The surface this binder covered was mostly helical: a hydrophobic stretch of leucines and methionines near the target's N-terminus, a polar patch of amides and charged side chains, and a few residues from its C-terminal helix. The target was a transglycosylase SLT domain-containing protein from an uncultured Caudovirales phage, and the binder was a 73-residue minibinder that met it with two helices. All structures and binding changes described here were predicted by computation, not observed in experiments.

Target sequence: MTTPLLSLTAMLAAMTPMQRDNAEVVLLMNAIGAVESGLDYKAKGDDGKAVGAWQMHPAAWITANQWRERQGLDPIPRRRWDVPDNQRQIAKAYVMWLKARLFDEGVTKPTAEQVYLCFSMGYSGSKAIGHDMAKAPRAKADAAARVGNIYRELIK

Starting binder: MKKLTKKQKKKVKKLIKKYEKKQDKALSILAKLIIKMKKGDDKDYKKYKKLLKKLEKLFKSWFKEIKKEIKKI

The two are predicted to dock like this:
Amino acid sequence: MTTPLLSLTAMLAAMTPMQRDNAEVVLLMNAIGAVESGLDYKAKGDDGKAVGAWQMHPAAWITANQWRERQGLDPIPRRRWDVPDNQRQIAKAYVMWLKARLFDEGVTKPTAEQVYLCFSMGYSGSKAIGHDMAKAPRAKADAAARVGNIYRELIK
Amino acid sequence: MKKLTKKQKKKVKKLIKKYEKKQDKALSILAKLIIKMKKGDDKDYKKYKKLLKKLEKLFKSWFKEIKKEIKKI
């Protein structure tokens, strides 16, 4: 009996639904970080207000921590953004919060592109244009497309 | 599985999140490597295979590890 060569695709297929949902969020989050900064954990933008691989501003960090607390997790202070795993956990929480907001309004299976539009423009900004790439600024629509392409490569 | 108190359920949830965090880190490192490999920037297939094996171990054994930790409660 030959065991198939291990691949990320085969591992995703073998996971429980809960494990797969979590893994898919993490993979999407990393596709976003790749487009935002090339996954540069030391990046600073917007006069130092946007920090790390996900270029998150203080308001997004606060929102992510509020979501973490609702999930029974400890908040992660932004002053510790220098720790890469803190950035990962905050970015994960923010993406999960965005997906929850989309779910609550009836977008139960959002595309990677839709989640990115919310990430980039804020949830309210994306909702104002119906989460529609065709109505987004060209630069953001192009970035959303790149996120979608990267994400689909990761889950394949 | 035996019935757990409210306090024990909270401890189990924290343990699950602790192991999930380890999986998240391994997934993130692997994702960055895959992205680099697709761009032709990195061809370290040995590191890729090692990370895949680590990830497989983390998700396959996590129920066993959580069950072992619950017995200590």

Each candidate added substitutions to the baseline, meaning the best binder so far, which at the outset was the starting design.

The first candidate was Ala31→His + Tyr48→Phe. Binder Ala31, in helix 1, sat against target Asn30 and Leu154, while Tyr48, in helix 2, only grazed target Ser7 and Leu8. Predicted affinity fell sharply, and the binder could not be placed reliably. Histidine may have been too bulky for the alanine's spot, though the two substitutions were not separated.

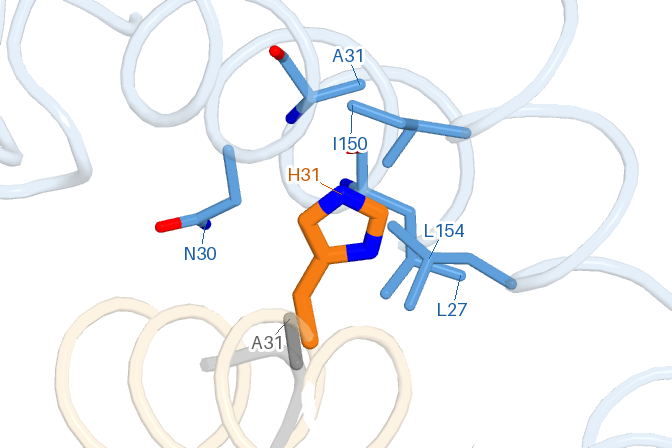
Ala31→His overlaid on the earlier pose, with the old side chain gray, the new one orange, and target residues including Asn30 and Leu154 blue. Throughout, dashed lines are the polar contacts of just the one model drawn; the text follows the consensus of the predictions, so the two can differ.

Asp24→Tyr + Phe59→Ser changed both helices. Asp24 in helix 1 had hydrogen-bonded to target Asn22 and Gln89 and formed a salt bridge with Lys92, and Phe59 in helix 2 had rested on target Met15 and Gln19. Computed binding went far down, with no dependable pose. Giving up a charge pair and a hydrophobic contact together was a plausible cause.

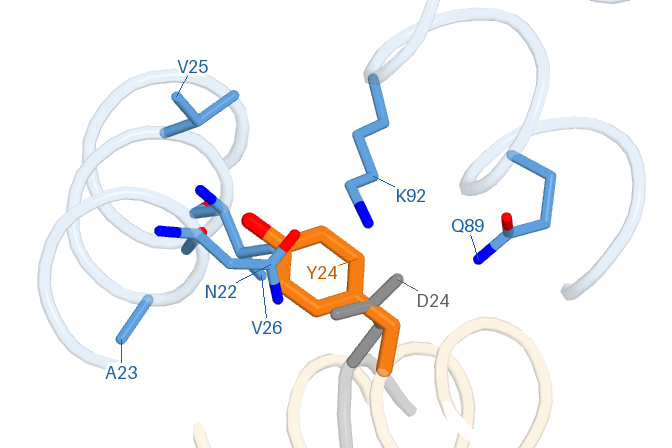
Asp24→Tyr overlaid on the earlier pose, near target Asn22, Gln89 and Lys92.

Lys25→Tyr + Lys32→Phe replaced two helix 1 lysines. The first brushed target Asp85 and Arg88, and the second lay against target Leu39 and hydrogen-bonded to its backbone. Predicted affinity was lower. Phe32 still touched Leu39 but had no side-chain donor for that bond. The binder also shifted, and its Asp24 lost the hydrogen bond to target Gln89, so either loss could have contributed.

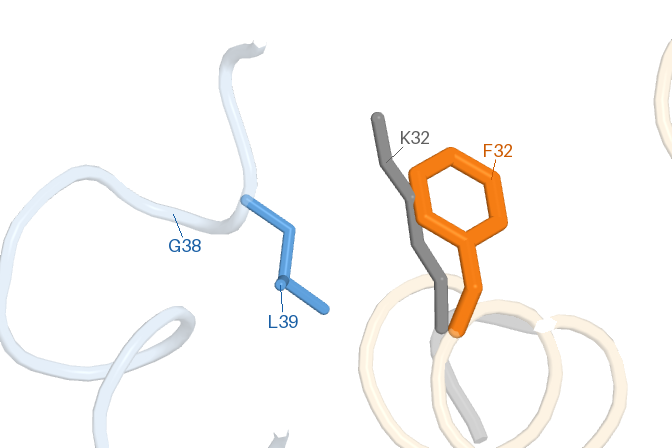
Lys32→Phe beside target Gly38 and Leu39.

In helix 2, Lys49→Arg + Glu56→Arg changed a lysine with no steady partner and a glutamate lying against target Leu6 and Met11. The pair was expected to hurt badly. Arg49 reached target Thr3, but Arg56 hardly met Met11. Across the interface, binder Glu20 lost its salt bridge to target Lys92, and binder Asp24 its bond to target Gln89. These losses apparently outweighed the new packing.

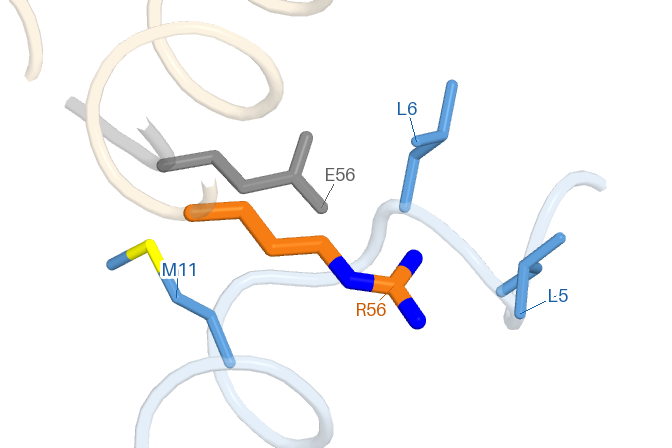
Glu56→Arg with target Leu5, Leu6 and Met11.

Next came Leu27→Phe + Lys53→Gln. The binder's Leu27 nestled against target Ala23 and Val26, whereas its Lys53 scarcely reached target Leu6. Predicted affinity fell steeply, and no trustworthy complex emerged. I would suspect the rigid ring at the closely packed position, but there were no contacts to confirm that.

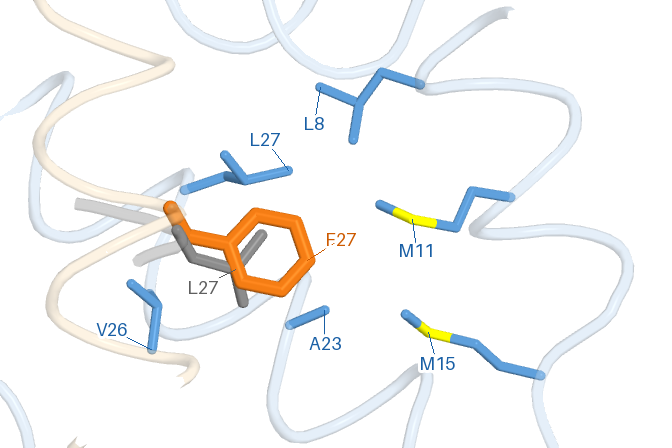
Leu27→Phe among target Met11, Met15, Ala23 and Val26.

Ala31→Arg + Leu52→Met altered the alanine facing target Asn30 and Leu154, plus a helix 2 leucine lying along the target's Leu6, Ser7 and Leu8. Computed binding went down a long way, and the binder's placement became uncertain. Crowding at position 31 again seemed likely, although methionine may also have fitted poorly.

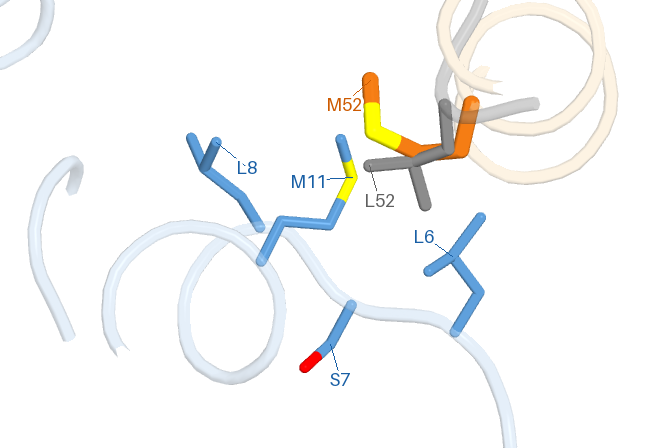
Leu52→Met overlaid on the earlier pose, with target Leu6, Ser7, Leu8 and Met11.

Lys38→Phe + Lys53→Glu + Phe59→Leu followed. Lys38 in helix 1 had formed a salt bridge with target Glu153, binder Lys53 had grazed target Leu6, and binder Phe59 had covered target Met15 and Gln19. Predicted affinity rose, and all three substitutions entered the baseline. Phe38 now lay against target Glu153, Glu53 had no steady contact, and Leu59 kept target Met15. Binder Ile34 replaced binder Leu30 against target Leu8, and binder Phe63 reached target Thr16. The smaller leucine may have let helix 2 settle closer, but no single substitution could be credited.

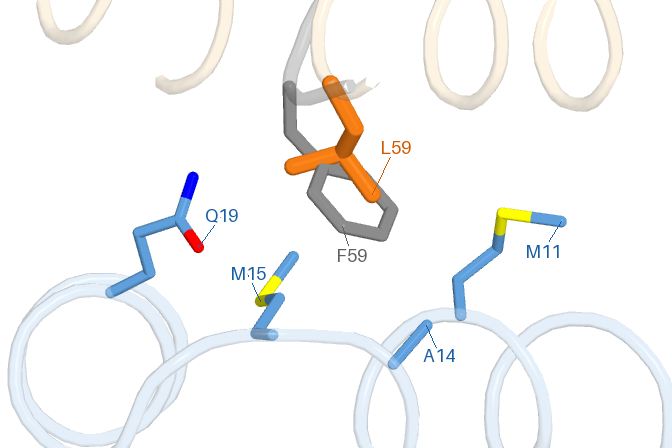
Phe59→Leu with target Met11, Ala14, Met15 and Gln19.

On that baseline, Lys32→Ala + Phe38→Val shortened the lysine bonded to the backbone of target Leu39 and the side chain resting on target Glu153. Predicted affinity was much lower. Ala32 only skimmed Leu39, and Val38 held no steady contact. Both were probably too short to hold this end of helix 1 against the target.

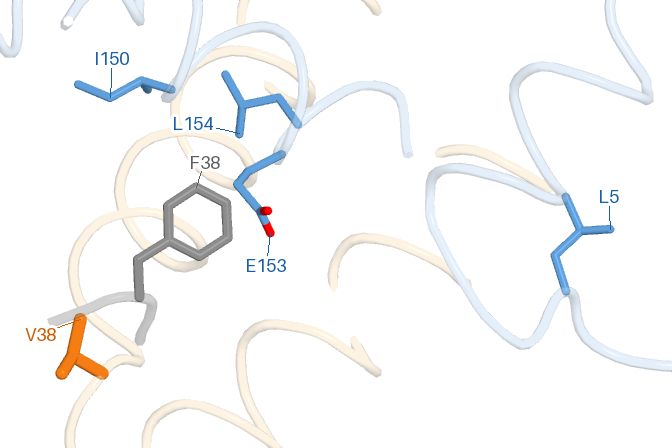
Phe38→Val near target Ile150, Glu153 and Leu154.

Leu55→Ala + Leu59→Ile changed two helix 2 leucines, which touched target Met11 and Met15 respectively. Computed binding dropped heavily. Ala55 no longer reached the target, Ile59 moved over to Met11, and binder Phe63 lost target Thr16. The likely cost was thinner hydrophobic cover over the methionines, which isoleucine's different branching did not make up.

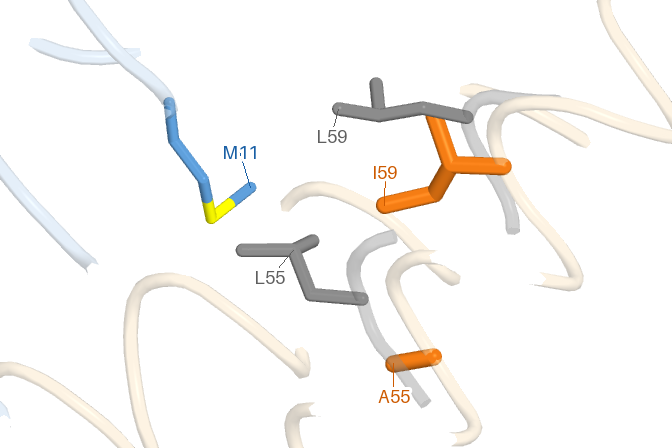
Leu55→Ala + Leu59→Ile beside target Met11, with the old binder overlaid on the new pose.

In Lys17→Arg + Ala31→Gly, the helix 1 lysine had touched target Leu73 and bonded to the backbone of Gln71, and the alanine had met target Asn30 and Leu154. The combination was expected to hurt greatly. Arg17 preserved the lysine's contacts, but Gly31 made only faint ones, and binder Ser28 lost its hydrogen bond to target Asn30. That pointed toward glycine, which lacks the packing methyl group and tends to loosen helices.

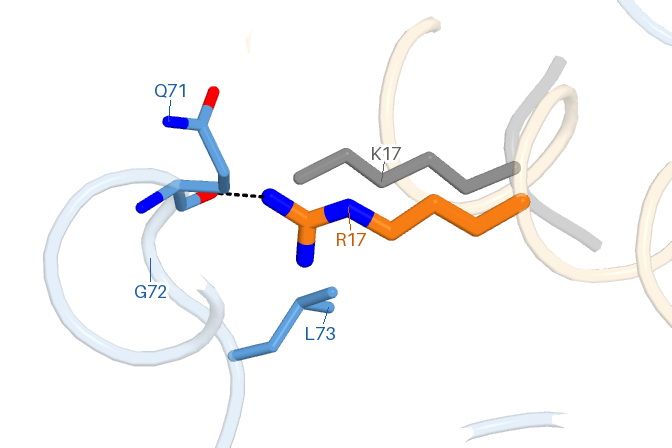
Lys17→Arg beside target Gln71, Gly72 and Leu73.

Another candidate combined Gln23→Arg + Asp24→Glu + Glu56→Asp. The glutamine had lightly touched target Gln19, the aspartate had engaged target Asn22, Val26 and Lys92, and the glutamate had leaned on target Met11. Predicted affinity fell a long way, leaving no reliable pose to explain why. Even swaps that preserve charge alter reach, and the added arginine was a suspect too.

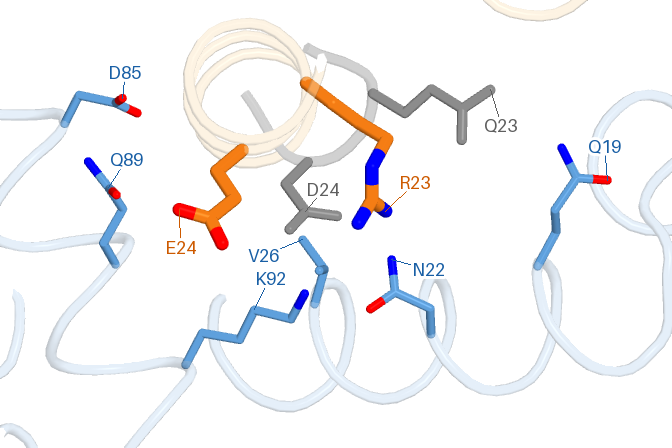
Gln23→Arg + Asp24→Glu overlaid on the earlier pose, near target Gln19, Asn22 and Lys92.

Phe38→Ile + Tyr48→Asp replaced the ring on target Glu153 and the tyrosine at the fringe of target Ser7 and Leu8. Computed binding was about unchanged, so the baseline stayed. Ile38 still touched Glu153, Asp48 had no steady partner, and the pose shifted, trading some packing contacts for others. Position 38 apparently did not require an aromatic ring.

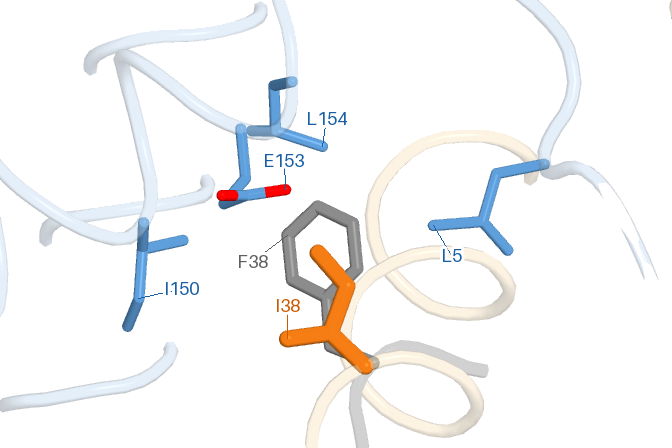
Phe38→Ile with target Ile150, Glu153 and Leu154.

With Lys25→Arg + Leu27→Met, the residues replaced had brushed target Asp85 and Arg88 and pressed on target Ala23, respectively. Predicted affinity held roughly level, and neither substitution was kept. Arg25 formed a salt bridge with Asp85 but came close to the positive Arg88, effects that may have cancelled. Flexible Met27 reached the target's Met15, Ala23 and Leu27, yet the wider contact brought the pair no evident gain.

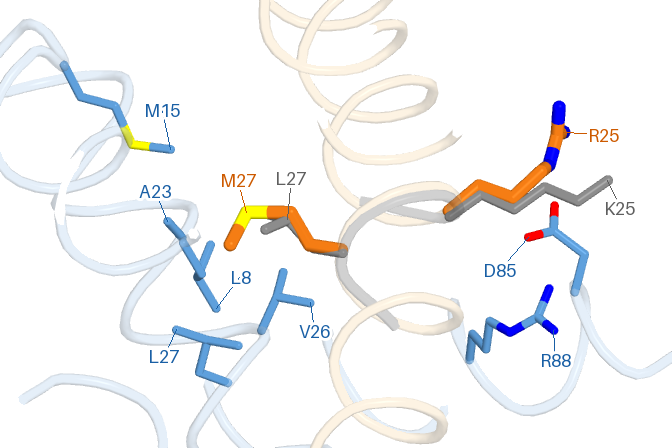
Lys25→Arg + Leu27→Met among target Met15, Ala23, Asp85 and Arg88.

Lys17→Leu + Asp24→Glu + Tyr48→Phe revisited the lysine on target Gln71 and Leu73, the aspartate paired with target Lys92, and the peripheral tyrosine. Computed binding hardly moved, and the baseline stood. Leu17 kept only the Leu73 contact, while Glu24 found a salt bridge with target Arg88 and a hydrogen bond to target Gln89. The longer acid could evidently find other partners, so the earlier large drop with Glu24 probably depended on its companion substitutions.

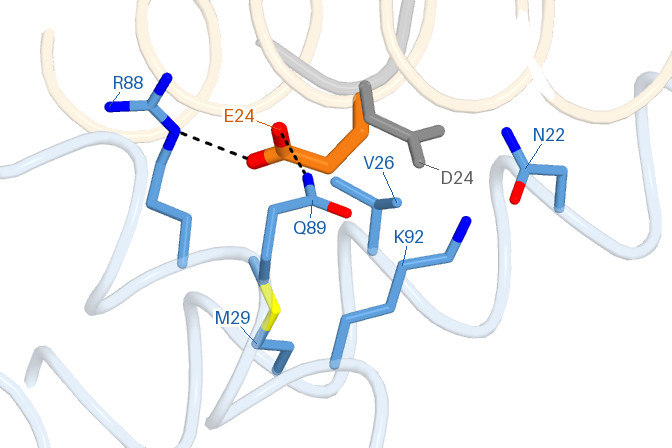
Asp24→Glu with target Val26, Met29, Arg88, Gln89 and Lys92.

Asp24→Leu + Ala31→Ile put branched hydrophobic residues where the binder had met target Asn22 and Lys92, and target Asn30 and Leu154. Predicted affinity was far lower, and no convincing arrangement was found. Leucine could not replace the acid's polar bonds, and isoleucine may have crowded position 31. Either might have been enough.

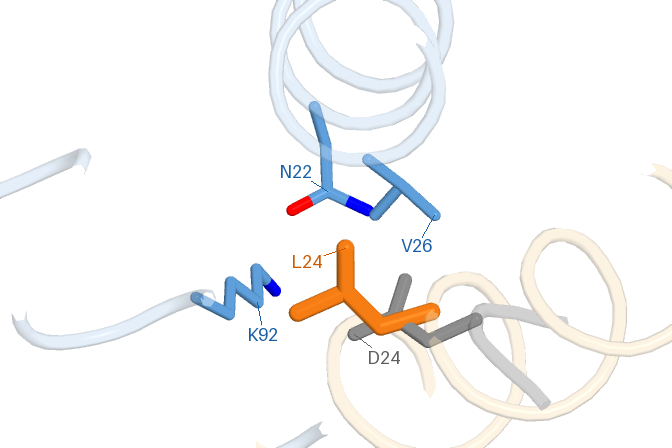
Asp24→Leu overlaid on the earlier pose, near target Asn22, Val26 and Lys92.

Ala31→Trp + Trp62→Leu exchanged the alanine against target Asn30 and Leu154 and the helix 2 tryptophan on target Gln19. Computed binding went down sharply, without a settled pose. This fitted the idea of little room at position 31, although losing the broad ring at position 62 could have added to the damage.

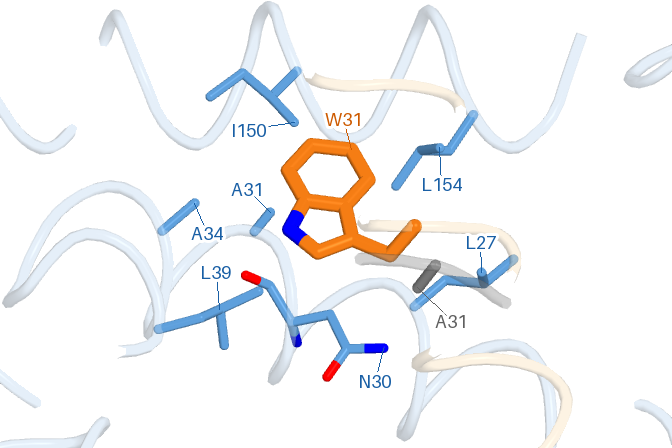
Ala31→Trp among target Asn30, Ala34, Ile150 and Leu154.

Before Ser28→Gln + Leu59→Ile, the helix 1 serine hydrogen-bonded to target Asn30 and touched Arg88, and the leucine lay on target Met15. Predicted affinity fell by a large margin. Gln28 nonetheless added a hydrogen bond to target Tyr41, and Ile59 touched both target Met11 and Met15. The cost may have lain elsewhere, since binder Lys32 lost its hold on target Leu39 and binder Ile35 left target Leu154.

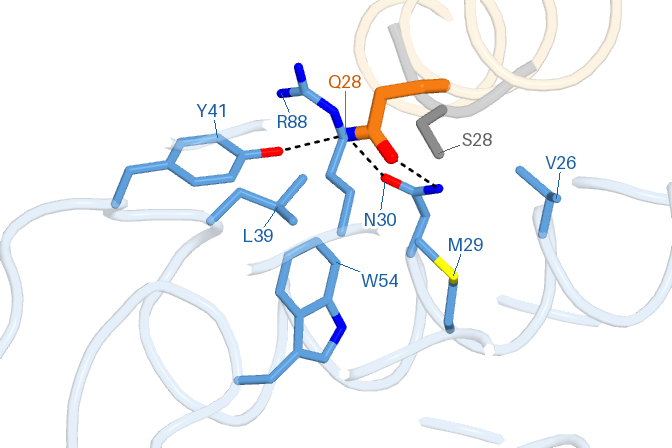
Ser28→Gln with target Asn30, Leu39, Tyr41 and Arg88.

Lys25→Arg + Ile35→Leu involved the lysine near target Asp85 and Arg88 and a helix 1 isoleucine spanning target Ile150 and Leu154. Predicted affinity was about the same, and the candidate was not carried forward. Arg25 sat near the like-charged Arg88, and Leu35 retained only Ile150. A similarly sized hydrophobic side chain seemed adequate at position 35.

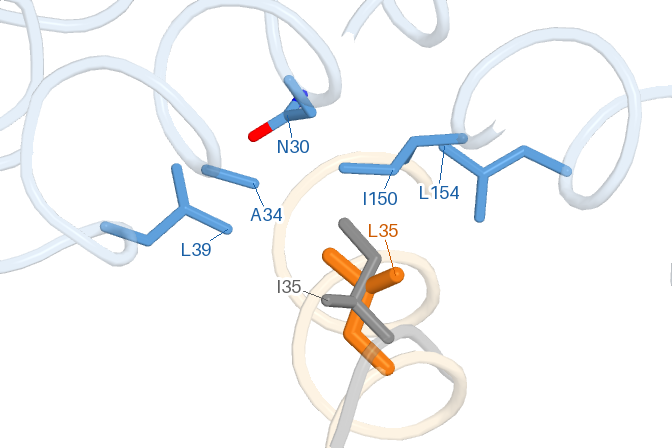
Ile35→Leu near target Leu39, Ile150 and Leu154.

Glu56→Lys + Phe63→Leu changed the helix 2 residues resting on target Met11 and Thr16, respectively. Computed binding went up, and both substitutions were kept. Each new side chain touched the same partner as the old one, so the contacts did not explain the gain. Lysine's long carbon chain can lie against methionine, which may be why the charge reversal was tolerated.

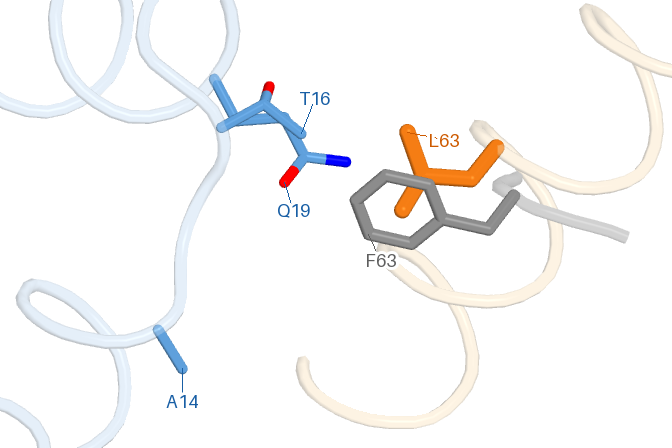
Phe63→Leu with target Ala14, Thr16 and Gln19.

That candidate was the best overall, with predicted affinity far higher than the starting binder's and a confidently modelled interface. It carried Lys38→Phe + Lys53→Glu + Glu56→Lys + Phe59→Leu + Phe63→Leu.

Final binder: MKKLTKKQKKKVKKLIKKYEKKQDKALSILAKLIIKMFKGDDKDYKKYKKLLEKLKKLLKSWLKEIKKEIKKI

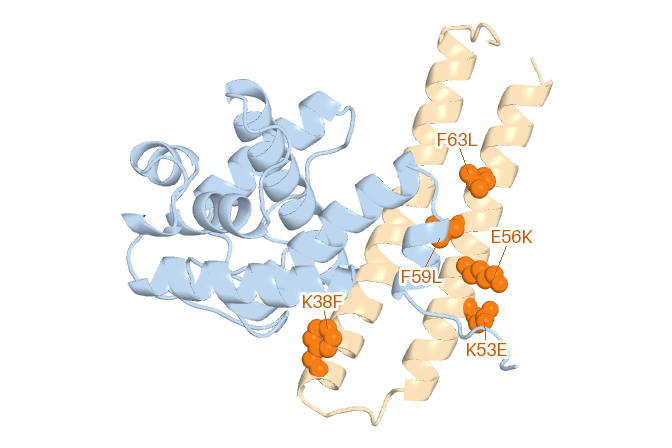
The final complex, with the target pale blue, the binder pale orange, and side chains that differ from the start shown as orange spheres.

Because substitutions always came in groups, the preferences at single positions remained inferences. On helix 1, the predictions favored an acid at binder position 24, facing target Asn22, Gln89 and Lys92, and leucine or methionine at 27, against target Ala23. They also favored serine at 28, bonded to target Asn30, alanine at 31, against target Asn30 and Leu154, and lysine at 32, reaching the backbone of target Leu39. Sizeable hydrophobic residues at 34, 35 and 38 covered the target's C-terminal helix around Ile150, Glu153 and Leu154.

On helix 2, the predictions favored leucines at 52, 55, 59 and 63 along the target stretch from Leu6 to Gln19, with a long side chain such as lysine at 56 and tryptophan retained at 62. Binder position 48 appeared tolerant, as did 25 when given arginine. The things to avoid, on these predictions, were anything larger or smaller than alanine at 31, loss of the acid at 24 or the lysine at 32, phenylalanine at 27, glutamine at 28, arginine at 56, serine or isoleucine at 59, and short side chains at 38, 55 or 56.